Researcher: The surface this nanobody covers is made of two helical stretches and neighbouring loops on YtxJ, a bacillithiol system redox-active protein from Anoxybacillus.

The target sequence is: MEKVETIEQFEQIFLSHRPFLFMKHSLTCPISHRAWLEFERFTNDFPHIRAYYLHVQHARPLSQHIAEALQVKHESPQVLWVTEQGVKWHASHWNVTYEQMKKATMSAS

The starting nanobody is: QLQLVESGGGLVQAGGSMRLSCAASRNIYLLGVGWHRQAPGKQRELVAKIEFERITYADSVKGRFTISRDNTKNTVYLQMNSLKVEDTAVYYCAARAYRDGKYYWGQGTQVTVSS

The two are predicted to dock like this:
């Protein structure tokens, strides 16, 4: 999985590398730490699924841009499943789980 | 909820120029926007699009057509130069929301290039 720091990086990923998972991770939040462990475990088990993340404290302009462009309210922790057909799934807080990411990414569409 | 209205089409001689406009009913900066065309007996094809800051042209129009947008007027333009008879088609304004990938289409405007 790769860290994303700039709006330009995100726009290139969106245009050229769909589908992907994208996580907004808060470095100071215990709920986000648990969600990160779920995200890391999932991405280790499914390395063919493109996965990206930002650290909210370090990338607030990028985090705001993603919320505006994709019209998904900003939350942290938050994970989005971004496909050629749009954002097909997103989850926040306690709903960021290995099982939910598996369900979202393994769905036929 | 998003409405697109094309204008600027008509009849023009080969070698001439024409500018199409597409007015959107709300903000377009959160959308991929573009122009498609459908000639008689052919499938609709992409002409040009803007997605974020990336502009893409069909090979058949590169160097002759220029797409642009004005986010303050919610308008997309297509400047068409060095027109050929083969450019004759109905031209459609299109937008695609990043959120859900949904397409929105205008009603189309006829462009006829005569020799």

Numbering runs sequentially along each chain, with no antibody scheme, and every swap is in the binder.

Modeller: The structures and binding effects here are all computed, so treat them as plausible estimates rather than measurements.

Researcher: I only want designs that improve binding. Does Glu51→Ile with Tyr98→Ile qualify?

Modeller: It doesn't; predicted binding falls sharply. In the starting design, Glu51 in CDR2 rests against target Leu15, and Tyr98 in CDR3 against target Phe14. With both replaced, the binder has no reliable placement. Branched isoleucines may fit this hydrophobic patch poorly, but neither swap can be blamed alone.

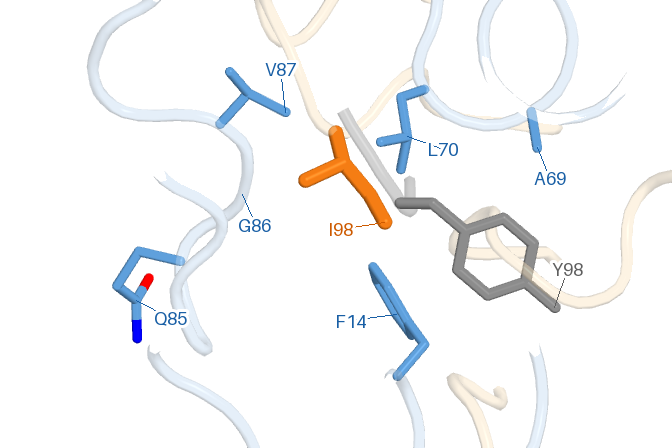
Tyr98→Ile near target Phe14, Ala69 and Leu70, with the old side chain gray, the new one orange and target residues blue. The close-ups each come from a single predicted structure, whose polar contacts are dashed; the text follows the consensus of the predictions, so the two can differ.

Researcher: Does Ile28→Val make this a better binder?

Modeller: No, a far worse one in the prediction. Ile28 in CDR1 has no consistent contact with the target, yet removing one methyl group leaves the binding arrangement uncertain. It might support the loop's shape, but the contacts don't explain the loss.

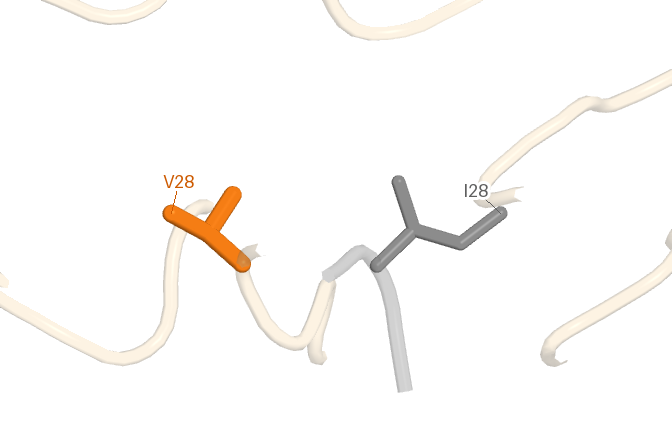
Ile28→Val overlaid on the earlier pose, with no target residue close enough to draw.

Researcher: Will the target be bound less tightly after Tyr29→Arg and Glu53→Arg?

Modeller: No, more tightly, as modelled. Tyr29 in CDR1 has no steady partner, whereas Arg29 forms a salt bridge with target Glu68. Glu53 in CDR2 only grazes target Glu11, whereas Arg53 forms a salt bridge with it. Positive charges plausibly suit these acidic helices, though the two contributions can't be separated. Both swaps carry forward into the best design so far.

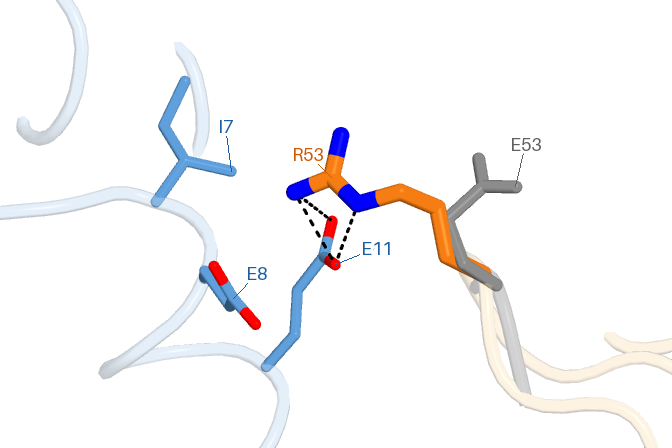
Glu53→Arg beside target Ile7, Glu8 and Glu11.

Researcher: Does Leu30→Gln with Gly101→Tyr render the binder less effective?

Modeller: Yes, it is predicted to be much less effective. Leu30 in CDR1 lies against target Glu68 and Gln71, and Gly101 in CDR3 just brushes target Gln85 and Gly86. After the swaps, no dependable complex emerges. Glutamine may spoil nonpolar packing, or tyrosine may crowd a spot suited to glycine.

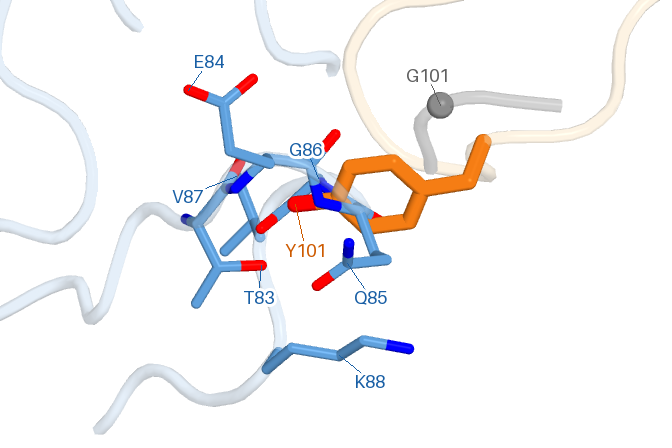
Gly101→Tyr overlaid on the earlier pose, near target Glu84, Gln85 and Gly86.

Researcher: Does Arg54→Ile qualify as an improvement?

Modeller: It doesn't; computed binding goes down. Arg54 in CDR2 hydrogen-bonds to target Gln12 and Ser16 while leaning on target Leu15. Isoleucine keeps the leucine contact, but its side chain cannot make hydrogen bonds, which probably accounts for the drop. Arg54 stays.

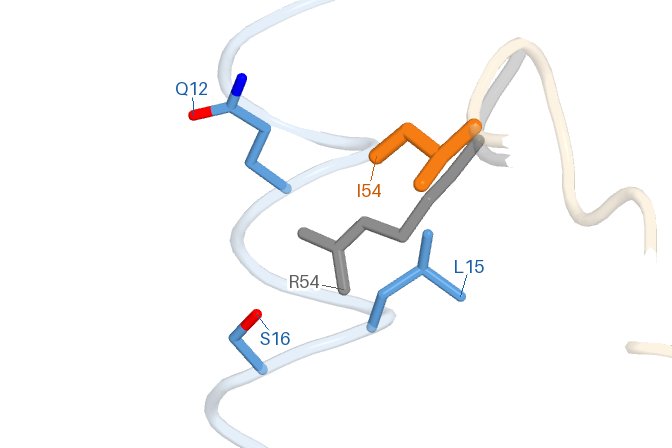
Arg54→Ile beside target Gln12, Leu15 and Ser16.

Researcher: Is the binder any better with Glu51→Tyr?

Modeller: No, it is expected to be far worse. Glu51 sits against target Leu15, and with tyrosine the binder finds no convincing position. An aromatic ring might seem a good neighbour for leucine, but perhaps there is too little room for one.

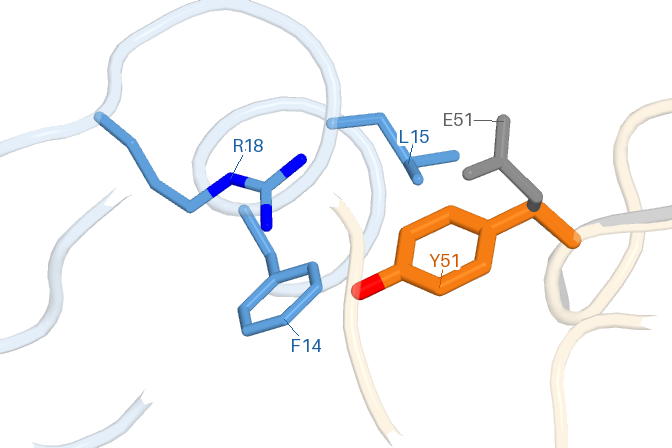
Glu51→Tyr overlaid on the earlier pose, near target Phe14, Leu15 and Arg18.

Researcher: Will Leu30→Tyr loosen the hold on the target?

Modeller: No, the predicted hold tightens. Leu30 touches target Glu68 and Gln71. Tyr30 lies along target His65, Glu68 and Ala69, and hydrogen-bonds to that glutamate. Binder Arg29 loses its salt bridge to the same glutamate, so the new fit against the helix apparently outweighs that loss. This becomes the best design so far.

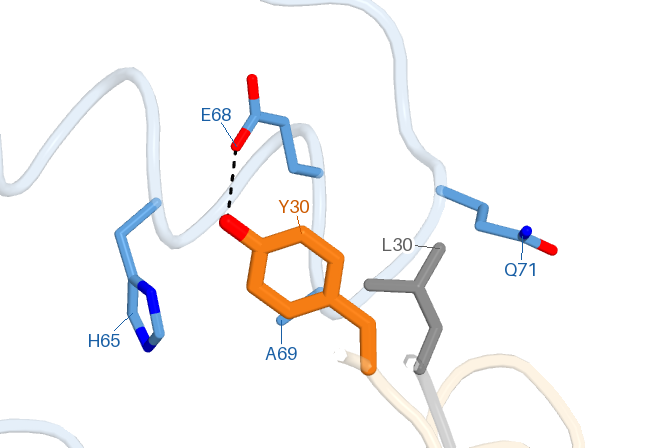
Leu30→Tyr among target His65, Glu68, Ala69 and Gln71.

Researcher: Does Phe52→Asn make the binder less effective?

Modeller: Yes, much less, by the prediction. Phe52 in CDR2 spans both helices, touching target Glu11, Phe14 and Leu15 on one, and His65 and Ala69 on the other. With asparagine, no trustworthy pose remains. A small polar amide probably cannot replace a ring in this largely hydrophobic site.

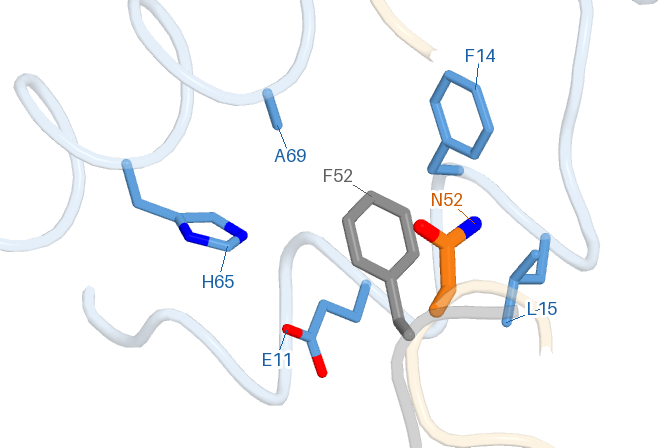
Phe52→Asn overlaid on the earlier pose, near target Phe14, Leu15, His65 and Ala69.

Researcher: Does Arg53→Glu count as a gain?

Modeller: It doesn't; predicted binding is about flat. Here Arg53 rests on target Glu8 and forms salt bridges with both it and target Glu11, while the restored glutamate hardly reaches the latter. The contacts don't explain why reversing the charge costs so little, though exposed salt bridges often add little because water competes for the charges. The best design so far keeps Arg53.

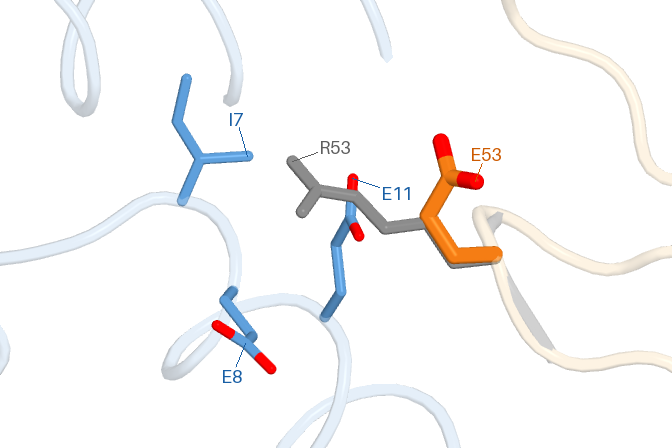
Arg53→Glu beside target Ile7, Glu8 and Glu11.

Researcher: Does Arg99→Met give a better binder?

Modeller: No, a worse one, as computed. Arg99 in CDR3 lies across target Leu70, Gln71, Val72 and Val87, and its backbone hydrogen-bonds to the backbone of that last valine. Methionine keeps the backbone bond and the first two contacts, but no longer packs against either valine. Binder Arg53 also loses its salt bridge with target Glu8. The reduced packing is a likely cause, and Arg99 stays.

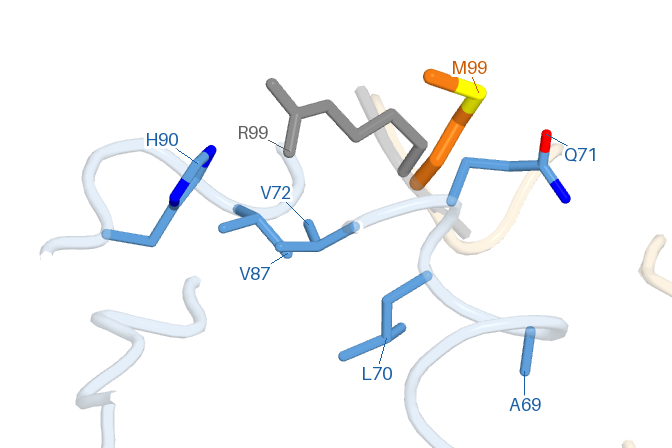
Arg99→Met near target Leu70, Gln71, Val72 and Val87.

Researcher: Will the target be held less tightly after Phe52→Ser?

Modeller: Yes, far less tightly in the prediction. The ring's contacts with target Glu11, Phe14, Leu15, His65 and Ala69 give way to an unsettled complex. Serine is polar and even smaller than asparagine, so it presumably leaves the space between the helices unfilled.

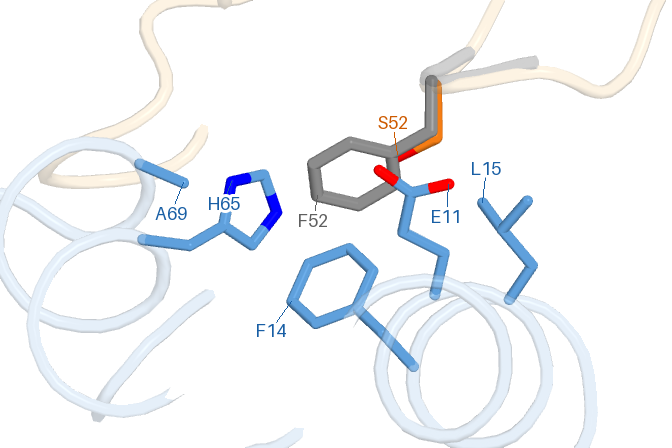
Phe52→Ser overlaid on the earlier pose, near target Glu11, Phe14, Leu15 and Ala69.

Researcher: Does Tyr30→Val leave the binder less effective?

Modeller: No, it is modelled as more effective. Valine gives up tyrosine's contacts with target His65 and Glu68, hydrogen bond included, and nestles against target Ala69 and Gln71. Binder Arg53 loses its salt bridge with target Glu8 too. Both tyrosine and valine reach target Ala69, which leucine does not, so that contact may matter, although the contacts don't show why valine does better than tyrosine. Val30 joins the best design so far.

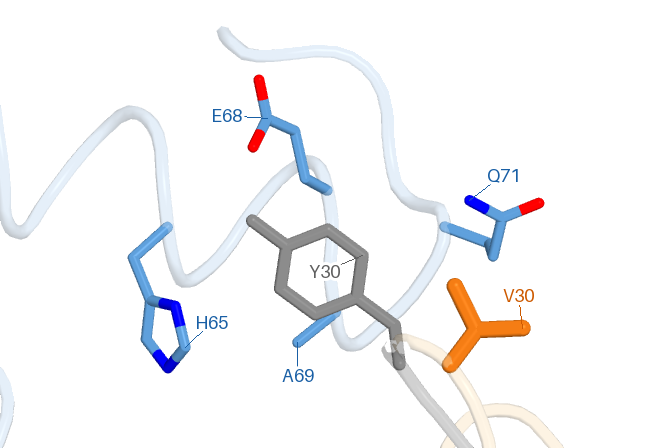
Tyr30→Val among target His65, Glu68, Ala69 and Gln71.

Researcher: Does Arg53→Tyr with Arg99→Leu qualify as an improvement?

Modeller: It doesn't; expected binding drops steeply. In the best design so far, Arg53 touches target Glu8 and forms a salt bridge with target Glu11. Arg99 rests on target Leu70 and Val72, with its backbone bonded to target Val87. The double swap cannot be placed reliably, and either change could contribute.

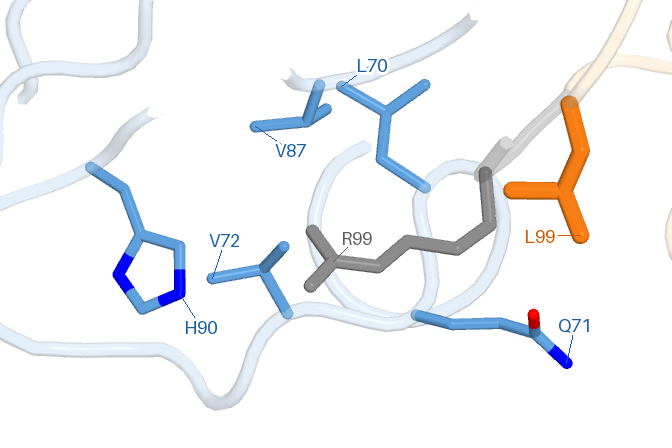
Arg99→Leu near target Leu70, Val72, Val87 and His90.

Researcher: Does Arg53→Asn with Arg99→Leu make a better binder?

Modeller: No, a much worse one is predicted. The same arginine contacts are at stake, and again no clear binding arrangement appears. Since both designs share Leu99, and position 53 tolerates glutamate in an earlier design, I suspect leucine is too short or branched to lie along the target loop. No design isolates that swap, however.

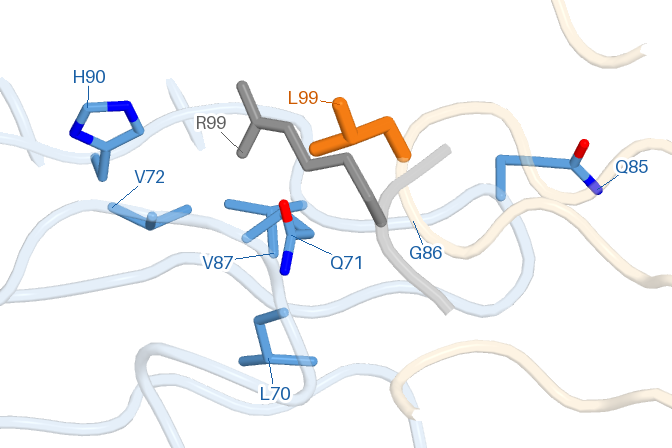
Arg99→Leu near target Leu70, Val72, Gln85, Gly86 and Val87.

Researcher: Will binding be looser after Phe52→Arg?

Modeller: Yes, much looser, as modelled. Phenylalanine fits among target Glu11, Phe14, Leu15, His65 and Ala69, while arginine yields no credible pose. Despite the nearby glutamate, a long charged side chain seems no more suitable than the small polar ones, which suggests the site needs hydrophobic bulk.

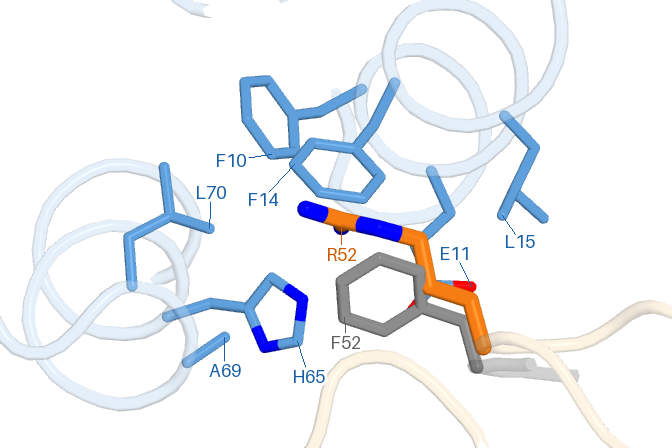
Phe52→Arg overlaid on the earlier pose, near target Glu11, Phe14, Leu15 and His65.

Researcher: Does Arg96→Leu render the binder less effective?

Modeller: Yes, far less effective in the prediction. Arg96 in CDR3 hydrogen-bonds to the backbone of target Glu84, and with leucine the binder's position becomes uncertain. Leucine's side chain has neither the reach nor a hydrogen-bond donor, so the swap may remove an anchor for the loop.

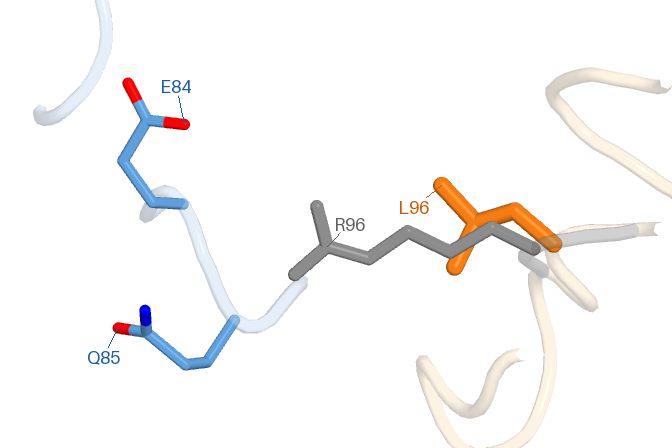
Arg96→Leu overlaid on the earlier pose, beside target Glu84 and Gln85.

Researcher: Which design is best overall?

Modeller: The one carrying Tyr29→Arg, Leu30→Val and Glu53→Arg, which is predicted to bind far better than the start, with a confidently modelled interface.

Its sequence is: QLQLVESGGGLVQAGGSMRLSCAASRNIRVLGVGWHRQAPGKQRELVAKIEFRRITYADSVKGRFTISRDNTKNTVYLQMNSLKVEDTAVYYCAARAYRDGKYYWGQGTQVTVSS

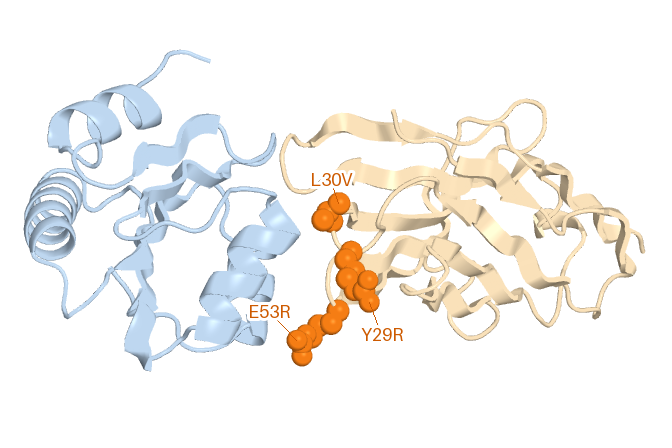
The whole final complex, with the target pale blue, the binder pale orange and side chains that differ from the start as orange spheres.

Researcher: What does this target want from a binder?

Modeller: The predictions favor phenylalanine at binder position 52, bridging the two helices, with Glu51 against target Leu15 and Tyr98 against target Phe14 and Ala69. Around that core they favor arginines: Arg54 to hydrogen-bond with target Gln12 and Ser16, Arg96 to reach the backbone of target Glu84, and Arg99 to lie along target Leu70 and Val72. At binder position 30, a compact valine against target Ala69 and Gln71 fares best. Arginines at 29 and 53 help as a pair, although their salt bridges appear dispensable.

The predictions argue against small polar or charged residues at 52, tyrosine at 51, and trading the arginines at 54, 96 or 99 for shorter hydrophobic side chains. They also favor keeping binder Ile28, even though it makes no steady contact with the target.